# A nanobody against a bacterial DUF3850 domain-containing protein

Our target is a bacterial DUF3850 domain-containing protein: MKTHDLKIASQHFAPVYVGVKTAELRKNDRDYQVGDLLKLREFSDGEYTGHFVIREVTHVTDVGFVAEGYVLLSMIPMNLLEAA

Our starting nanobody, numbered sequentially rather than by an antibody scheme: QVQLVESGGGSVQAGGSLRLSCAASGRIFGLLAMAWFRQAPGKERENVAVINDDGGDTYYAESVKGRFTISRDNAKNTVYLQMNSLKPEDTAVYYCAAALIYPPDFTRPSIYDYWGQGTQVTVSS

Folding the sequences together gives this model.
Amino acid sequence: MKTHDLKIASQHFAPVYVGVKTAELRKNDRDYQVGDLLKLREFSDGEYTGHFVIREVTHVTDVGFVAEGYVLLSMIPMNLLEAA
Amino acid sequence: QVQLVESGGGSVQAGGSLRLSCAASGRIFGLLAMAWFRQAPGKERENVAVINDDGGDTYYAESVKGRFTISRDNAKNTVYLQMNSLKPEDTAVYYCAAALIYPPDFTRPSIYDYWGQGTQVTVSS
């Protein structure tokens, strides 16, 4: 299990933490795997706000046919019973 | 599973100090936002202080600002609340809480996924 620290713009941050945005489109420069964690850190006006949300990757879709080198990361809230 | 255990509560005279500790189990402590809440008899649980995952961002309720300090030691899986200049109004059960998110509305109890059982703080006049 790896944890990926990623920037996320403020306009996308709230939809993720309320649970309506369940996927991230990212350049696959991190070798994302199912079971990895995404720590999405809110980034605004050139700095981190300190806010974050953690999600677990459940599926990695290669979208290179539309955006070369990109993947669509399906994500859910971390399983709290197994977070220990 | 993250388990949280508070300690350091007790009785003190007004003007005194106490330091609360919250020991956490589990490997994900360094990922979590941590908070202290308190609940006085007959009142709703209220946020006292919040600290983000690395300690770079902190928040204090207006009623405790300047008197209380939240801190964390991620190597020891522990969060602290230093309480100075205590007042009778600070009398409550104090709860440690942890969350997998740190959003703008981080003072709401519903944000927090894990809770300790609480430690009593009593401040006499």

Nothing here comes from experiment: every structure and every effect on binding is a computational prediction.

## CDR3, from the target's Y17 to its I54

We begin with P103G and P104F in the binder's CDR3. For this candidate, predicted affinity relative to the starting design rises sharply. Both prolines rest against the target's Y17, with P104 also touching its H51. After the mutations, the backbone of G103 hydrogen-bonds to Y17, and F104 lies against Y17 and V18. The binder's D105 gains a hydrogen bond and close contact with Y17, and its N52 bonds to the backbone of target G50. Replacing two rigid prolines plausibly lets the loop settle around the tyrosine, though we cannot yet divide the credit. This candidate becomes the parent, the design we mutate from here.

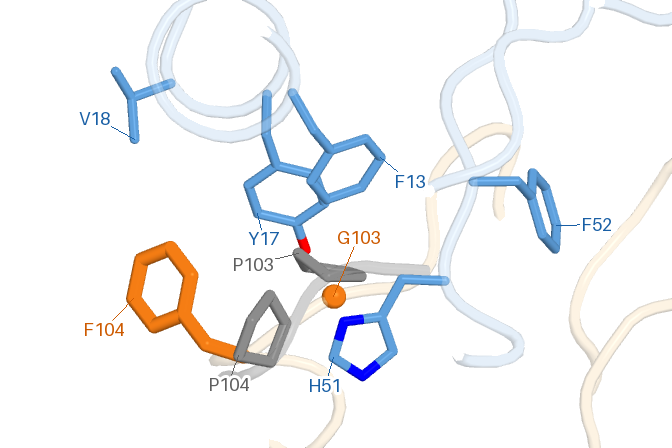
P103G and P104F near target Y17, V18 and H51, with old side chains in gray, new ones in orange and target residues in blue. Each close-up shows one of several predicted models, with close polar atoms joined by dashes; the text counts only contacts that most of the models share.

Now take G103T with Y114W. Next to the parent, this candidate is predicted to bind far worse. In the parent, G103 bonds to target Y17 and Y114 touches target L80, but the candidate has no reliable placement from which to read new contacts. A branched threonine may not suit the glycine's position, or the tryptophan may be at fault. We keep the parent.

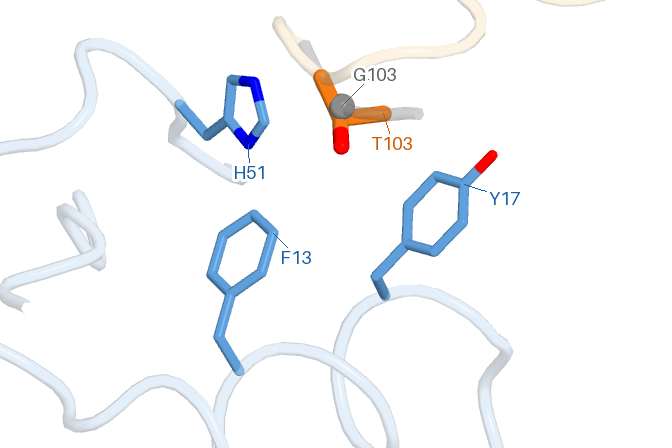
G103T beside target F13, Y17 and H51.

Should L100T be adopted, the target is expected to be held more tightly. Leucine and threonine make the same backbone-to-backbone hydrogen bond with target I54, and both touch I54 and M78. The shorter threonine gives up target L80, and binder N52 loses its bond to target G50. Those losses don't explain a gain, but they suggest that reaching L80 is unnecessary. We carry T100 forward.

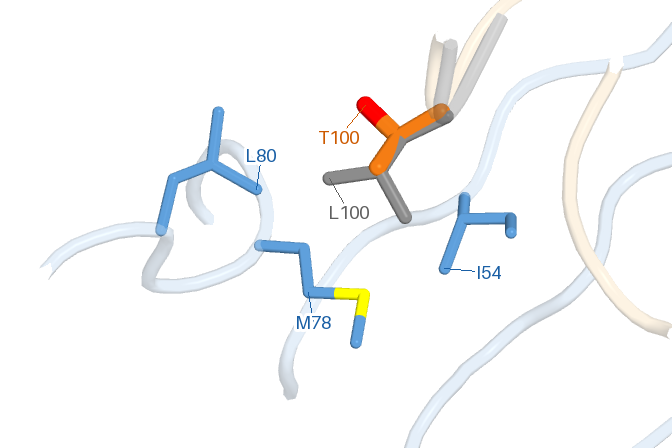
L100T among target I54, M78 and L80.

Next come G103A and F104I, which the way I read the prediction are a loss for binding. Alanine touches target F13 and Y17 but lacks glycine's backbone bond to Y17. In this parent F104 only grazes Y17 and H51, and isoleucine grazes just H51. Binder A33 also loses target F52. My inference is that even a methyl group at 103 may disturb the loop, although the isoleucine could share the blame. Neither mutation is kept.

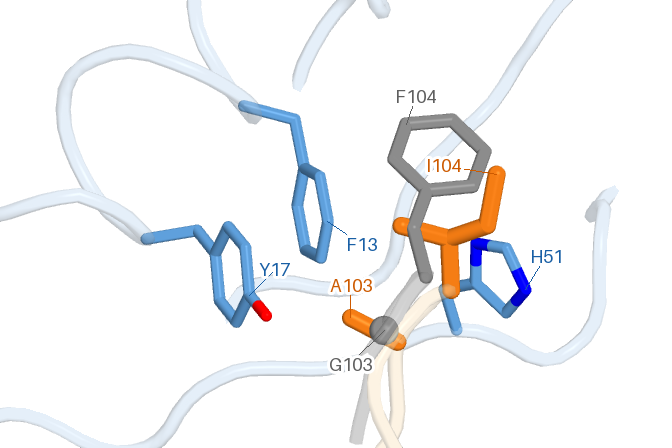
G103A and F104I with target F13, Y17 and H51.

Applied to the parent, L31M, L32R and F104H strongly disfavor predicted binding. In CDR1, the parent's L31 meets target I54 and bonds through its backbone to target K39, while L32 brushes target F52. F104 makes only light contact. The candidate's placement is too uncertain to say what replaces these contacts, or which mutation does the harm. The parent stands.

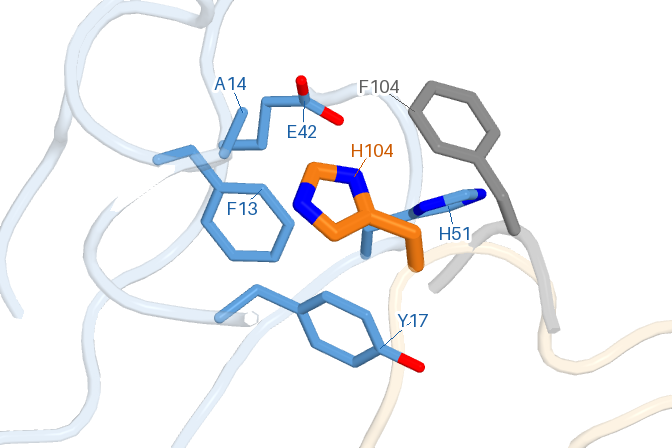
F104H near target F13, Y17 and H51.

If the binder undergoes I101Y and G103N, its complex is predicted to form much less readily. Tyrosine keeps isoleucine's contacts with target Y17 and V53, and binder L31 picks up target T3. Asparagine, however, merely touches Y17 where glycine bonded to it, and binder D105 loses Y17 altogether. Added bulk seems to pull apart the polar contacts around that tyrosine. We drop both mutations.

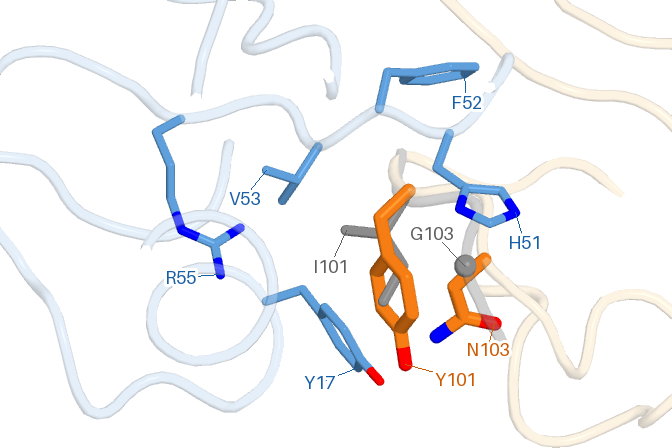
I101Y and G103N beside target Y17, H51 and V53.

For the candidate with L31D, T100L and G103L, computed affinity falls steeply. D31 trades target I54 for a hydrogen bond to T3, keeping the backbone bond to K39, and L100 regains target L80. L103 spreads across target F13, Y17 and H51, and the backbone of F104 bonds to H51. Yet the hydrogen bonds from binder positions 103 and 105 to Y17 vanish, and binder Y102 leaves H51. New hydrophobic contact apparently fails to make up for a rearranged loop. The parent is unchanged.

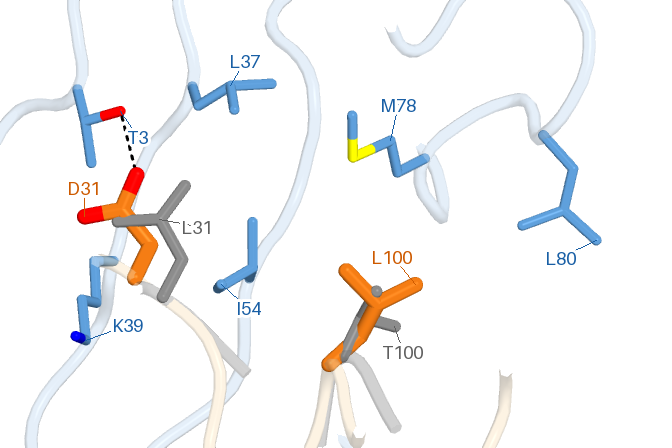
L31D and T100L with target T3, K39, I54, M78 and L80.

Now F104P alone restores the original proline. Next to the parent, this candidate is predicted to bind about equally well. Proline sits snugly against target Y17 and H51, which phenylalanine only skims. Since the phenylalanine is dispensable here, our first gain probably owes more to G103. We stay with F104.

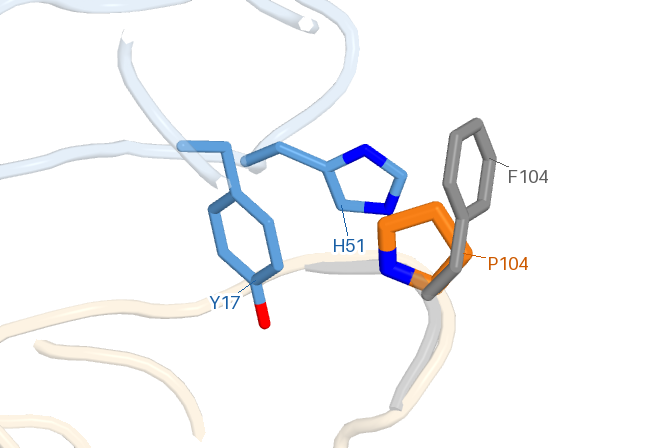
F104P against target Y17 and H51.

## Around the target's K39 and L80

Should L31D be adopted on its own, the target is expected to be held about as tightly. Aspartate forms a salt bridge with target K39, in place of leucine's backbone bond to K39 and its contact with I54. Binder G103 also loses its bond to target Y17, so that bond cannot be the whole reason glycine suits the loop. The gains and losses may simply cancel. L31 stays.

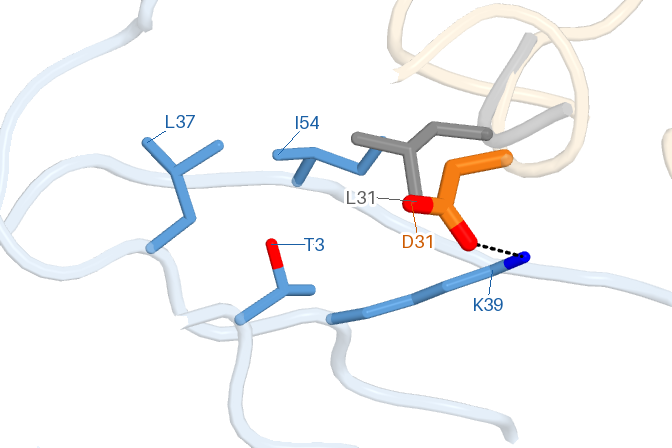
L31D near target T3, K39 and I54.

The way I see the prediction, D53F in CDR2 is a non-event for binding. Aspartate forms salt bridges with target K39 and R41 and touches target F52. Phenylalanine lies against those same residues, and binder N52 regains its bond to target G50. Lysine and arginine have long hydrocarbon stems, so a ring may earn about as much here as a charge. We retain D53.

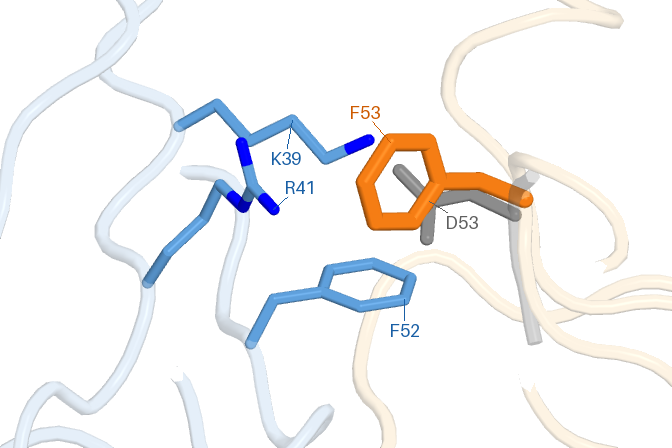
D53F with target K39, R41 and F52.

Applied to the parent, Y114F is essentially neutral for predicted binding. Tyrosine touches target L80, whereas phenylalanine, lacking the hydroxyl, makes no lasting contact with the target. Again, L80 appears to contribute little. The parent keeps its tyrosine.

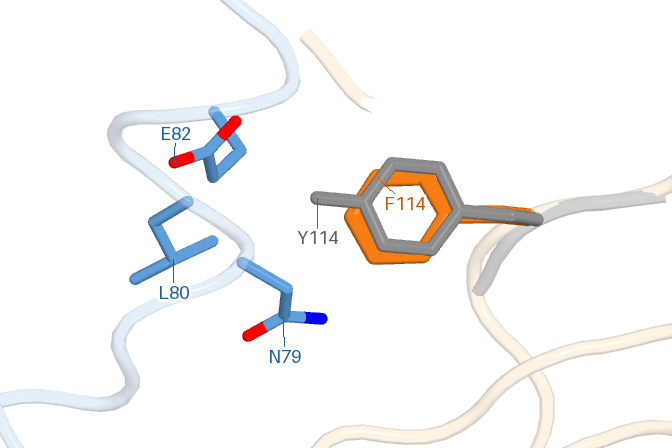
Y114F near target N79, L80 and E82.

## CDR3 and the flanking target helices

If the binder undergoes T100Y, I101V and F104P, its complex is predicted to form about as readily. Y100 preserves the backbone bond to target I54 and the contacts with I54 and M78. V101 still meets target Y17 and V53, and P104 firms up the contact with Y17 and H51. Binder Y114 gains a hydrogen bond to target E82, while in CDR1, I28 loses target M78, L31 its bond to K39, and A33 its contact with F52. It looks like an even trade, and we keep the parent.

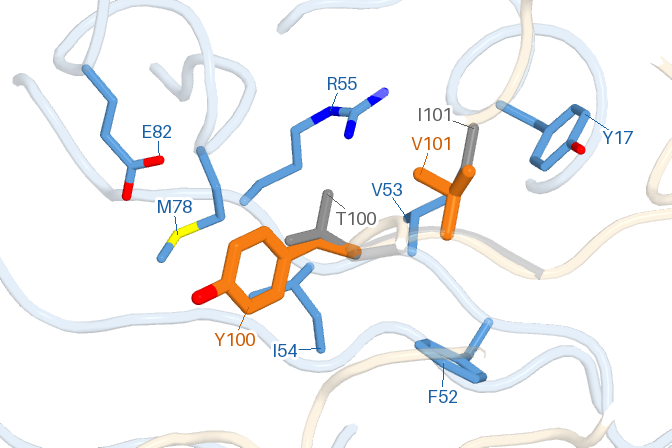
T100Y and I101V among target Y17, V53, I54 and M78.

For the candidate combining T100Y, F104W and F106P, predicted affinity rises. Tyrosine again preserves the contacts at 100, and neither residue at 106 steadily touches the target. The conspicuous change is at 104. Where phenylalanine skims Y17 and H51, tryptophan covers target F13, A14, Y17 and V18, a largely hydrophobic helix face well suited to a broad ring. Binder N52 regains its bond to target G50, while I28 loses target M78, L31 its bond to K39, and D53 its bridge to R41. I suspect the tryptophan, but it is not tested alone, and proline might help by stiffening the loop. All three mutations enter the new parent.

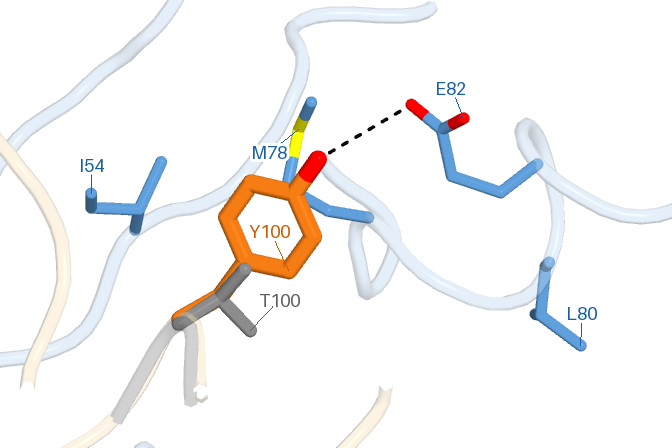
T100Y beside target I54, M78 and E82.

Next to this parent, the G103R candidate is predicted to bind far worse. Glycine now only brushes target Y17 and H51, yet with arginine there is no dependable model of the complex. This time the mutation stands alone, so position 103 is responsible. Glycine's value probably lies in its small size or in the backbone shapes it allows. G103 remains.

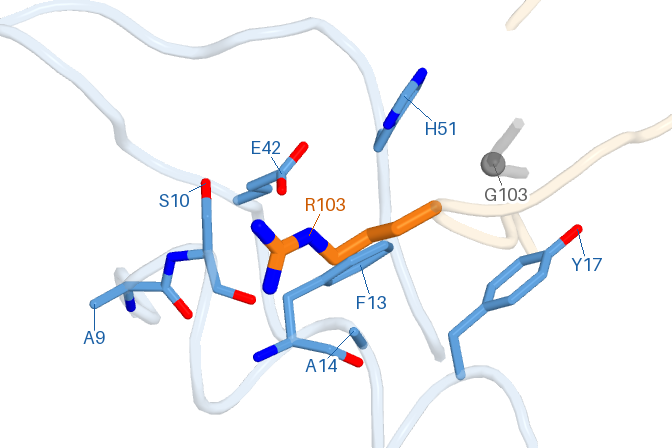
G103R, laid onto the parent's pose, near target F13, A14, Y17 and H51.

Should L31P, I101M and D105E be adopted, the target is expected to be held far more weakly. In the parent, L31 touches target T3 and I54, I101 touches Y17 and V53, and D105 hydrogen-bonds to Y17. The candidate cannot be placed with confidence. Proline could distort CDR1, or the longer side chains could misfit around Y17, but we cannot separate these ideas. None is carried forward.

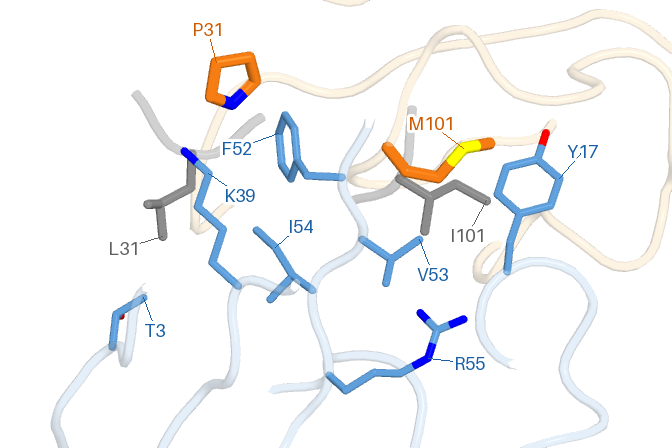
L31P and I101M with target T3, Y17, V53 and I54.

## Along the target's G50 to I54

I read N52Q with Y100N as a large predicted loss for binding. Locally, little changes: glutamine keeps the bond to target G50 and lies against it, and asparagine keeps tyrosine's contacts with target I54 and M78. Further away, binder D105 loses its bond to target Y17, A33 loses F52, and L31 loses I54. The binder gains contacts from Q1 to target L81, from I28 to M78, and from the L31 backbone to K39. This suggests the binder shifts into a poorer fit. We keep the parent.

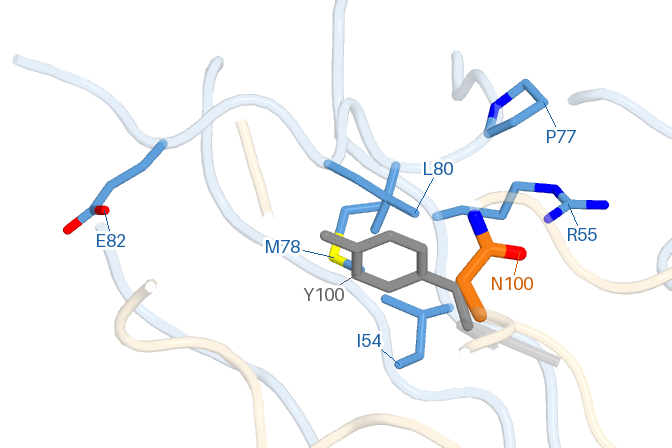
Y100N near target I54, M78 and L80.

Applied to the parent, N52L and D105M strongly disfavor predicted binding. N52 hydrogen-bonds to the backbone of target G50, and D105 to target Y17. Neither hydrophobic replacement is suited to those bonds, which may explain the result, but no trustworthy pose emerges to confirm it. Both polar residues stay.

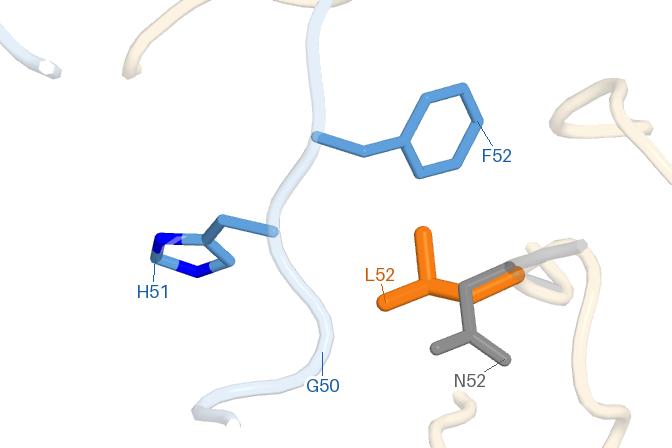
N52L, laid onto the parent's pose, beside target G50, H51 and F52.

If the binder undergoes L31D, Y100L and I101F, its complex is predicted to form less readily. D31 exchanges target T3 and I54 for a salt bridge and backbone bond to K39. L100 keeps the contacts with I54 and M78, and F101 adds target F13 to Y17 and V53. Binder I28 regains target M78, and D53 regains R41. However, binder N52 and Y102 both lose target G50, and A33 loses target F52. Perhaps the ring at 101 nudges the binder off this stretch, though it is not tested alone. The parent holds.

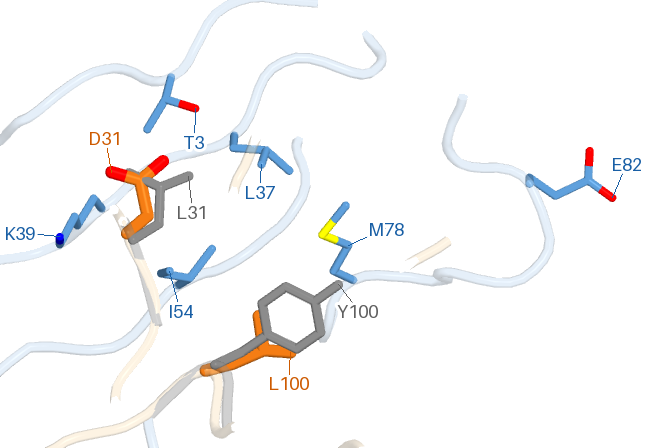
L31D and Y100L with target T3, K39, I54 and M78.

## What this target wants

The best design overall differs from the start by L100Y, P103G, P104W and F106P. It is predicted to bind far better, with a confidently modelled interface.

Its sequence is: QVQLVESGGGSVQAGGSLRLSCAASGRIFGLLAMAWFRQAPGKERENVAVINDDGGDTYYAESVKGRFTISRDNAKNTVYLQMNSLKPEDTAVYYCAAAYIYGWDPTRPSIYDYWGQGTQVTVSS

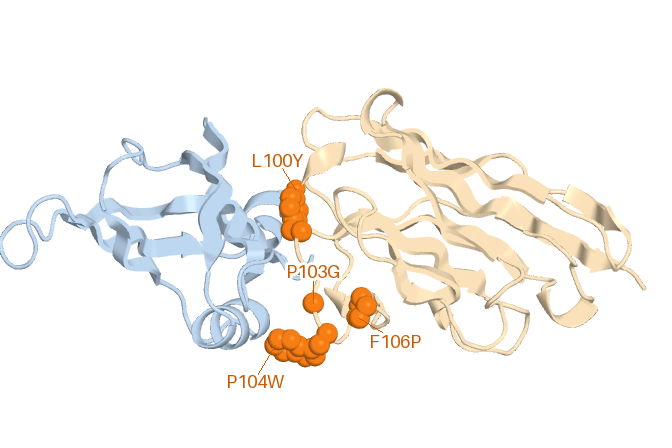
The whole final complex, with the target in pale blue, the binder in pale orange and side chains that differ from the start as orange spheres.

The predictions favor a CDR3 that pairs with the target's strand, through backbone hydrogen bonds from binder position 100 to I54 and from Y102 to F52. Y102, never mutated here, also covers target G50 and H51. Threonine and tyrosine both serve at 100. At 101, a compact hydrophobic residue such as isoleucine fits between target Y17 and V53, and larger ones appear only in candidates that fare worse.

Around target Y17, the predictions favor glycine at 103, tryptophan at 104 to cover the helix, and aspartate at 105 to bond to the tyrosine. P106 accompanies them without steady contact of its own. In support, binder N52 offers an amide to target G50, and the small A33 meets target F52. Positions 31 and 53, near target K39, accept either a hydrophobic or an acidic side chain.

Above all, the predictions argue against a side chain at 103, since every candidate that replaces the glycine does worse. They also caution against making 52 and 105 hydrophobic together, and they show little reward for reaching target L80 or adding a salt bridge to K39.